The target was a 2Fe-2S ferredoxin from Pseudomonadota. The site addressed by the 94-residue minibinder comprised helical surface, rich in alanine and leucine, and the adjoining loops. All structures and outcomes were computed from models of the interface rather than measured.

Target sequence: MTVRLRAHHLLCVLTYVGKGYSAAFIANYDGIAERLRRGEDILIVSGPDDICAPLLGEPEPHCLRESAAERDRLAARDVEQLLGRPIRVGASLSLDAATLASMRAAFSAGLTREACQGCEWAGLCTTVAINTYRDTRV

Starting binder sequence: SEENEIKELLKLLGNGKLEEFAKKAIELFKRMGPPRFFELAAKELDEFSKEEREKIKENAQKAAEEMEKKPPTLDVKIVLAVALFIIEYLEANQ

Folding the sequences together gives this model.
């Protein structure tokens, strides 16, 4: 089984603490977080991904906004530089302990956060990182 | 070798040479690039004794605290990322 993620959600999962747009969104995200924690592979996709699925029934889904696509481009660039491998549609990866540690260290230090500009969750993500990723579900 | 350079960097940290650690970390991180740097850091950390790892972790925390007080230039971000990686890696692999 493979979790389908858009590029900027590679960063969002680092700080996920069970908060989100709705109860349905949170329930879905919790299931995905459990799959990632168990080491399930990630397939990079464009546009709405498995995390977005509950939002697609809404009138103006956040995941279809132009800003989400730009966040993907910025996140893909930053994570490619960090991991030394392509982060593009069709790429596959997993978050083993060493990869997760490097991603969180870089995120805390601000090396991978160009995608976070203008994100309504950016403050929460910063707080989670400052608190050493306590209570994250991945 | 790059492995020896990382080992010496970690020795600087274990000996509390925070300014020398920071300068060397910036140099090596930029030259090796992030993926090679972190791969070698993890490998070399596994080679230190439990007592050496404890001192390295303690001083990595001090280095991170110092960087958090500074304007977040690229160099400051690099040292902070390196120090935080060391702490996290050692916490996970005790």
């Amino acid at each position: 089984m493979t979790v389908r993620l858009r590029a900027h959600h590679l960063l969002c999962v680092l700080t996920y603490v069970g908060k989100g747009y709705s109860a349905a969104f949170i329930a879905n995200y919790d299931g995905i977080a459990e799959r990632l924690r168990r080491g399930e592979d990630i397939l990079i996709v464009s546009g709405p991904d498995d995390i977005c699925a509950p939002l697609l029934g809404e009138p103006e889904p956040h995941c279809l906004r132009e800003s989400a696509a730009e966040r993907d481009r910025l996140a893909a660039r930053d994570v490619e530089q960090l991991l030394g491998r392509p982060i593009r549609v069709g790429a596959s990866l997993s978050l083993d302990a060493a990869t997760l540690a490097s991603m969180r260290a870089a995120f805390s230090a601000g090396l991978t956060r160009e995608a976070c500009q203008g994100c309504e969750w950016a403050g929460l993500c910063t707080t989670v990182a400052i608190n050493t990723y306590r209570d994250t579900r991945v | 070798s790059e492995e020896n350079e990382i080992k010496e960097l970690l020795k600087l940290l274990g000996n509390g040479k925070l300014e020398e650690f920071a300068k060397k970390a910036i140099e090596l991180f930029k030259r090796m690039g992030p993926p090679r740097f972190f791969e070698l850091a993890a490998k070399e950390l596994d080679e230190f004794s439990k007592e050496e790892r404890e001192k390295i972790k303690e001083n990595a925390q001090k280095a991170a605290e110092e960087m958090e007080k500074k304007p977040p230039t690229l160099d400051v971000k690099i040292v902070l990322a390196v120090a935080l990686f060391i702490i996290e890696y050692l916490e996970a692999n005790q």

Residues below belong to the binder unless assigned to the target. In helix 3 of the starting design, P34 met target L82, P35 target L83 and G84, and F38 target L82 and S102. In helix 5, K77 lay against target G110 and L111, while L80, L84, F85 and E88 covered target A109, A105, S102 and A101. Each variant was compared with the parent sequence, the best design up to that point.

## Variant 1: P34N, F85L

With P34N and F85L, predicted affinity was sharply lowered relative to the parent sequence. P34 had rested on target L82, and F85 on target A101 and S102. Both rings may have supplied useful packing, but the variant could not be placed reliably, and neither edit was isolated.

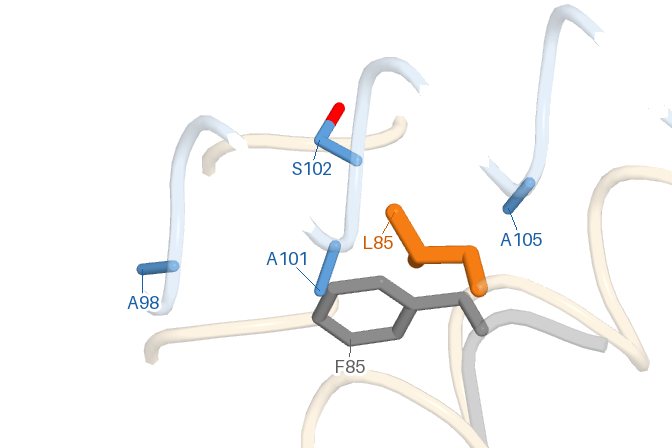
F85L beside target A98, A101, S102 and A105, with the old side chain gray, the new orange and target residues blue. Only one of the repeated predictions is pictured each time, with dashes for its possible hydrogen bonds; a bond that most other predictions lack is treated as absent in the text.

## Variant 2: L13V, Y89N

Given L13V and Y89N, affinity was expected to increase greatly, and both were carried forward. Neither position, in helices 1 and 5 respectively, touched the target consistently before or after. L84 lost contact with target A105, and E88 with target A101, so the contacts did not explain the gain.

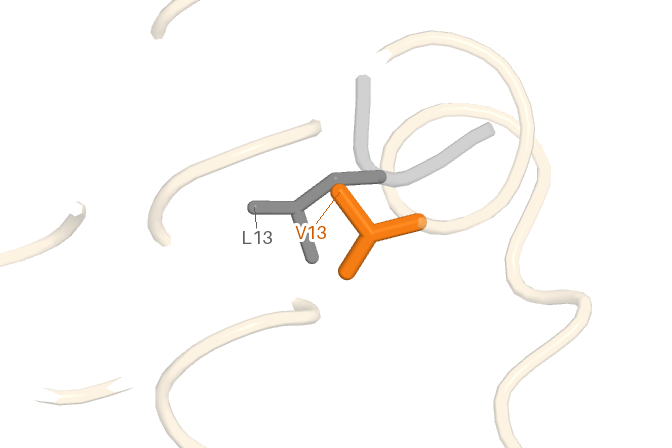
L13V, with no target residue near enough to draw.

## Variant 3: F85L

In terms of predicted binding, F85L was a large step backward. Leucine retained target A101 and A105 but lost S102, suggesting that the aromatic ring covered these small residues more fully, although P35 gained contact with target L82.

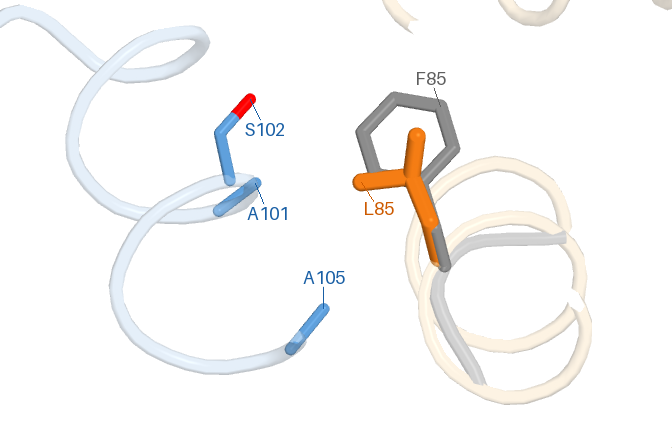
F85L beside target A101, S102 and A105.

## Variant 4: P34I, L80K

Against the parent sequence, the P34I and L80K variant was modelled to bind far more weakly. P34 had contacted target L82, and L80 target A109. Charged lysine may have suited that alanine poorly, but no dependable complex emerged.

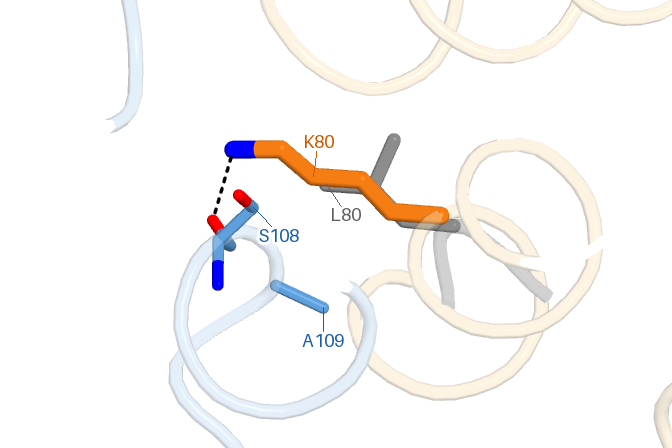
L80K beside target S108 and A109.

## Variant 5: K77S, L84M

With K77S and L84M, computed affinity was greatly lowered. K77 had lain along target G110 and L111, and L84 against target S108. The new contacts were uncertain, though serine was perhaps too short to reach the loop.

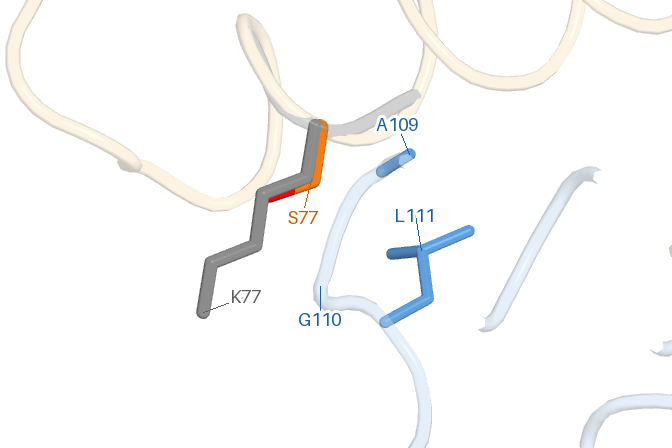
K77S, overlaid on the parent's pose, beside target A109, G110 and L111.

## Variant 6: L80V, A81L

Following L80V and A81L, affinity was expected to fall steeply. L80 had covered target A109, while A81 grazed target A105, A106, A109 and L111. Shortening one side chain and enlarging its neighbour may have spoiled the fit, and the binding mode was unresolved.

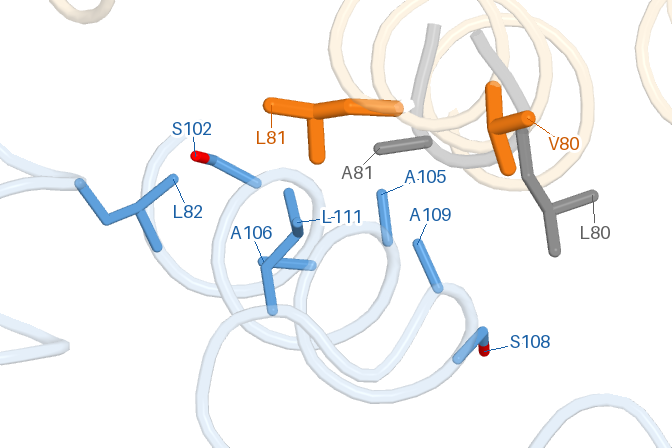
A81L and L80V beside target A105, A106, A109 and L111.

## Variant 7: F29Y, P35S, K77R, L80Q

For predicted binding, F29Y, P35S, K77R and L80Q together were a step backward. S35 added hydrogen bonds to the backbone of target L82 and L83, and R77 to that of target A109. Q80 kept target A109, and Y29 in helix 2 brushed target L82 as well as L111, but L84 lost target S108. The hydrogen bonds may not have repaid the cost of burying polar groups.

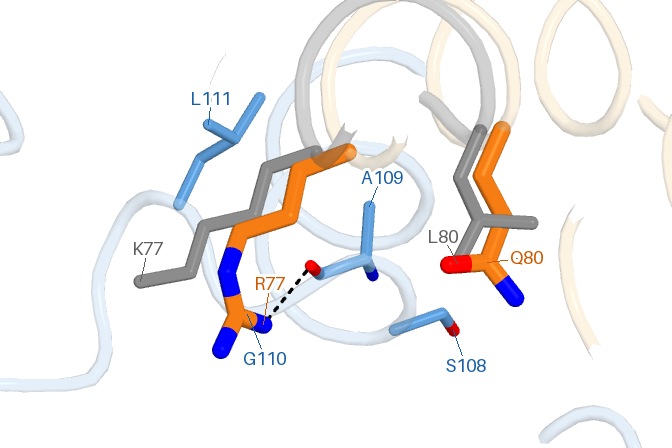
K77R and L80Q beside target S108, A109, G110 and L111.

## Variant 8: N4E, A64I, L74P, A81I

The variant with N4E, A64I, L74P and A81I was predicted to bind much more weakly than its parent. N4 and A64 had lacked stable target contacts, while L74 and A81 had both skimmed target L111. No reliable placement followed; proline may have disturbed helix 5, or I81 crowded the interface.

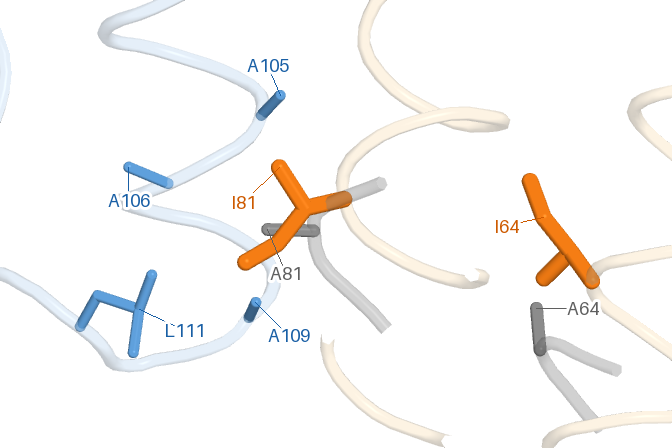
A81I and A64I, with target A105, A106, A109 and L111.

## Variant 9: P34S, I78N, A81L, F85M

With P34S, I78N, A81L and F85M, modelled affinity was severely lowered. The edits affected the P34 contact with target L82, the light I78 contact with target L111, and the A81 and F85 face around target A105. With the complex ill defined, no single cause could be assigned.

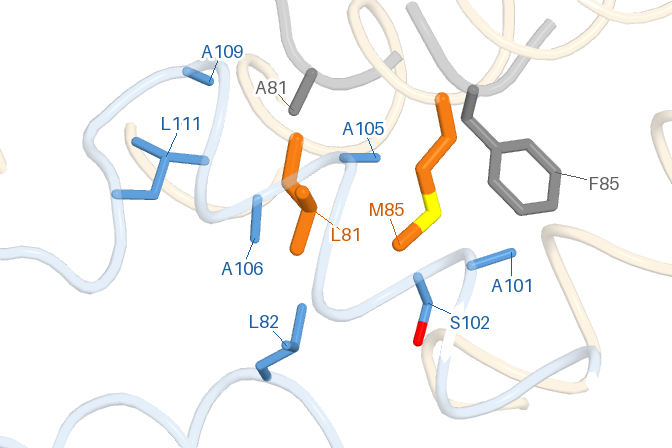
F85M and A81L beside target A101, S102, A105 and A109.

## Variant 10: F38S, L80I

Given F38S and L80I, affinity was expected to decrease greatly. F38 had met target S102, and L80 target A109. Lost aromatic bulk or altered branching could have been responsible, but the variant's position remained uncertain.

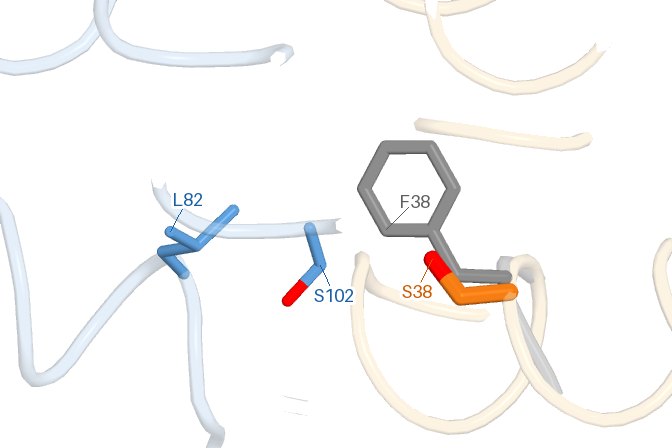
F38S, overlaid on the parent's pose, beside target L82 and S102.

## Variant 11: K77I

In terms of computed binding, K77I was a major setback. Lysine's long, flexible chain had reached target G110 and L111, whereas isoleucine gave no trustworthy arrangement. Reach or charge therefore seemed more important here than hydrophobicity.

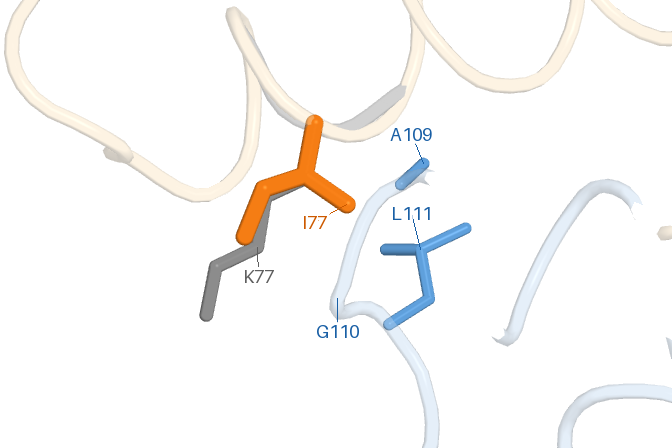
K77I, overlaid on the parent's pose, beside target A109, G110 and L111.

## Variant 12: A81L

Compared with the parent sequence, the A81L variant was predicted to bind far more weakly. Alanine had only brushed target A105, A106, A109 and L111, yet enlarging it left no convincing complex. Room was probably scarce, consistent with every earlier variant bearing a larger residue here.

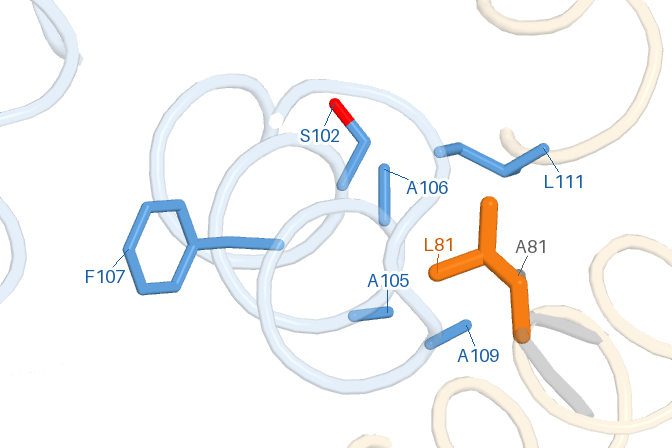
A81L, overlaid on the parent's pose, beside target A105, A106, A109 and L111.

## Variant 13: I78A, E88Q

With I78A and E88Q, predicted affinity was sharply lowered. A78 gave up a light contact with target L111. Q88, replacing a glutamate without lasting contacts, only grazed target A101, R104, A105, S108 and Y133, and P35 gained target L82. Lost support from I78 was one possible cause.

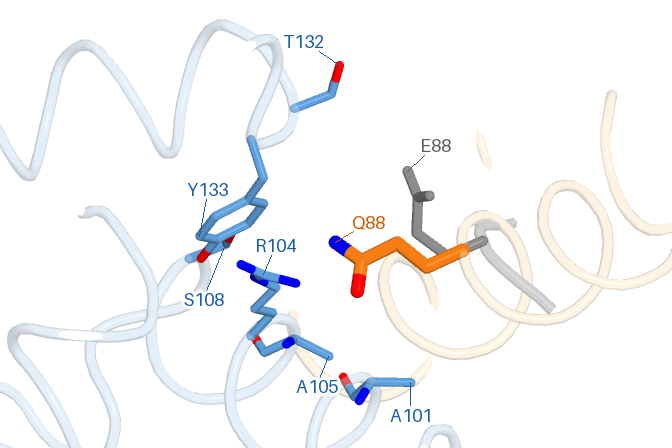
E88Q beside target A101, R104, A105 and Y133.

## Variant 14: E88L

Following E88L, affinity was expected to rise greatly, and the edit was retained. Unlike glutamate, leucine settled against target A101, R104, A105 and Y133. L84 also regained target A105, although K77 lost target G110. Despite the arginine's charge, this patch apparently favored nonpolar packing, which its methyl groups, aliphatic chain and aromatic ring could all offer.

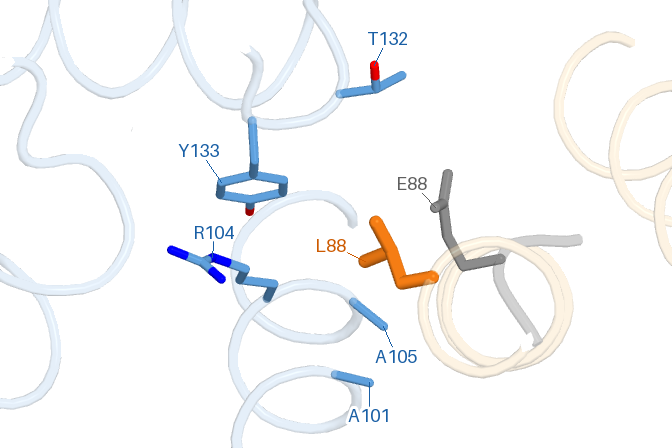
E88L beside target A101, R104, A105 and Y133.

## Variant 15: P34V

For modelled binding, P34V was a large step backward. Valine contacted target L82 just as proline had, so the contacts offered no explanation. Proline's constrained backbone may have helped to position helix 3.

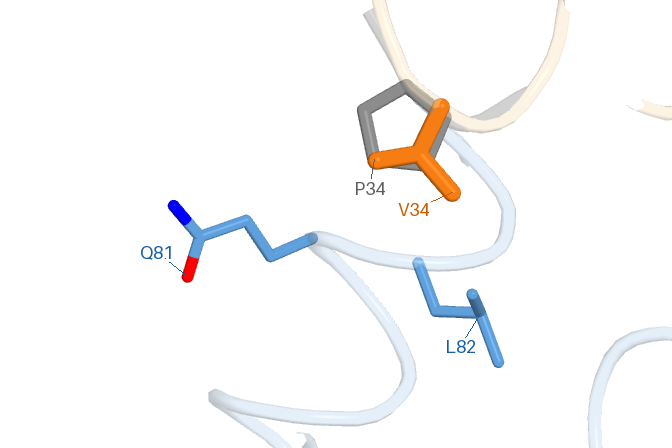
P34V beside target Q81 and L82.

## Variant 16: P35G, E47S, L88F, N89Y

The variant with P35G, E47S, L88F and N89Y was predicted to bind more tightly than its parent, and all four edits were kept. G35 exchanged packing on target L82, L83 and G84 for a backbone-to-backbone hydrogen bond with target L82, while position 47 stayed off the interface. F88 kept leucine's partners. Y89 rested on target A97 and A98, where asparagine had merely grazed A98 and A101, and F85 gained target A98. Broader aromatic coverage of the alanines plausibly helped, though no edit was isolated.

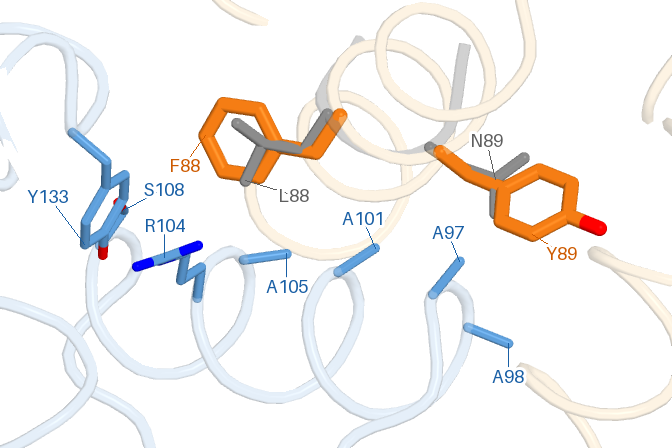
L88F and N89Y beside target A97, A98, A101, R104 and Y133.

## Variant 17: K77R

With K77R, predicted affinity was essentially neither raised nor lowered, and lysine was retained. Arginine preserved contact with target L111 and added packing on target A109 and a hydrogen bond to its backbone. Either long, cationic side chain appeared adequate.

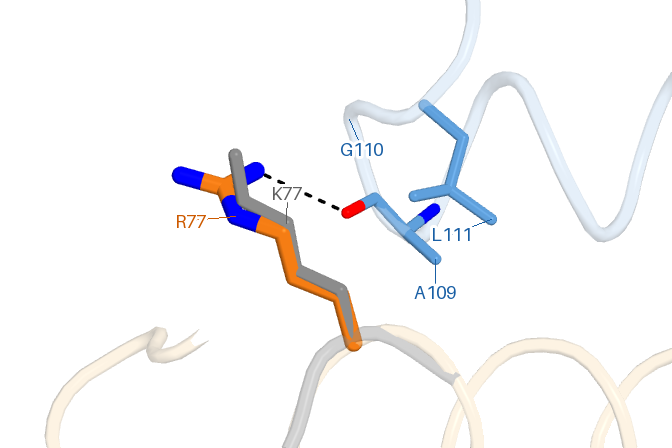
K77R beside target A109, G110 and L111.

## Variant 18: F85L

Given F85L in this later parent, affinity was expected to decrease steeply. Leucine held target A101 and S102 but lost A98, and Y89 lost target A97. As before, leucine seemed unable to span the surface covered by phenylalanine.

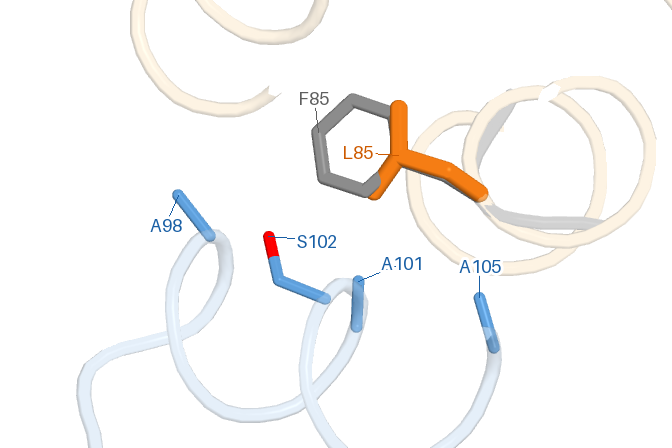
F85L beside target A98, A101, S102 and A105.

## Variant 19: L84E

In terms of predicted binding, L84E was a large loss. Glutamate still met target A105, but probably paid a desolvation penalty for placing a carboxylate against a methyl group.

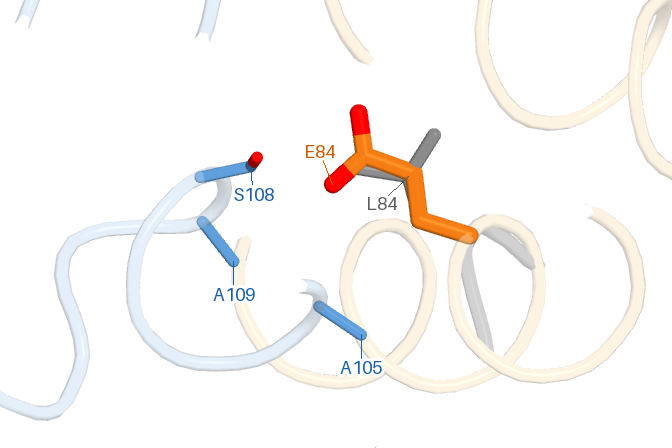
L84E beside target A105, S108 and A109.

## The final design and the target's preferences

Variant 16 was the best design, predicted to bind far better than the start. Its net edits were L13V, P35G, E47S, E88F and no change at position 89, where tyrosine had been restored.

Final binder sequence: SEENEIKELLKLVGNGKLEEFAKKAIELFKRMGPGRFFELAAKELDSFSKEEREKIKENAQKAAEEMEKKPPTLDVKIVLAVALFIIFYLEANQ

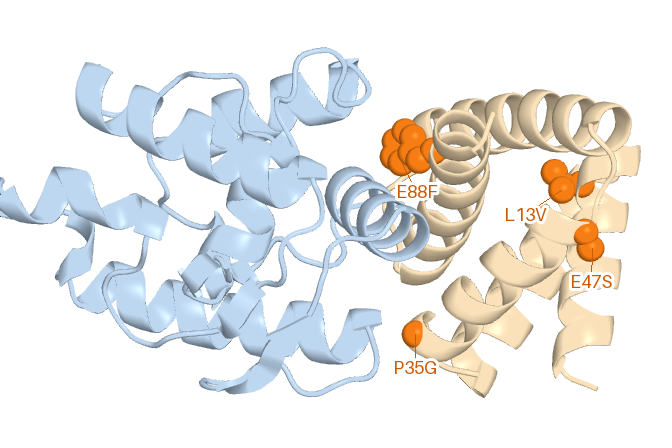
The final complex, with the target pale blue, the binder pale orange and side chains differing from the start as orange spheres.

The predictions favored a largely nonpolar helix 5 against the target's alanine-rich helix. Single edits supported phenylalanine at 85, leucine at 84, a small alanine at 81, lysine or arginine at 77, and a hydrophobic residue at 88 facing target A101, R104, A105 and Y133. In helix 3, proline was preferred at 34, beside target L82. G35, F38, L80, Y89 and the ring of F88 completed the interface, but were assessed only in combined edits. The predictions argued against bulk at 81, negative charge at 84, a shorter uncharged residue at 77 and loss of the ring at 34 or 85. Overall, they rewarded well-fitted nonpolar coverage more than additional side-chain hydrogen bonds.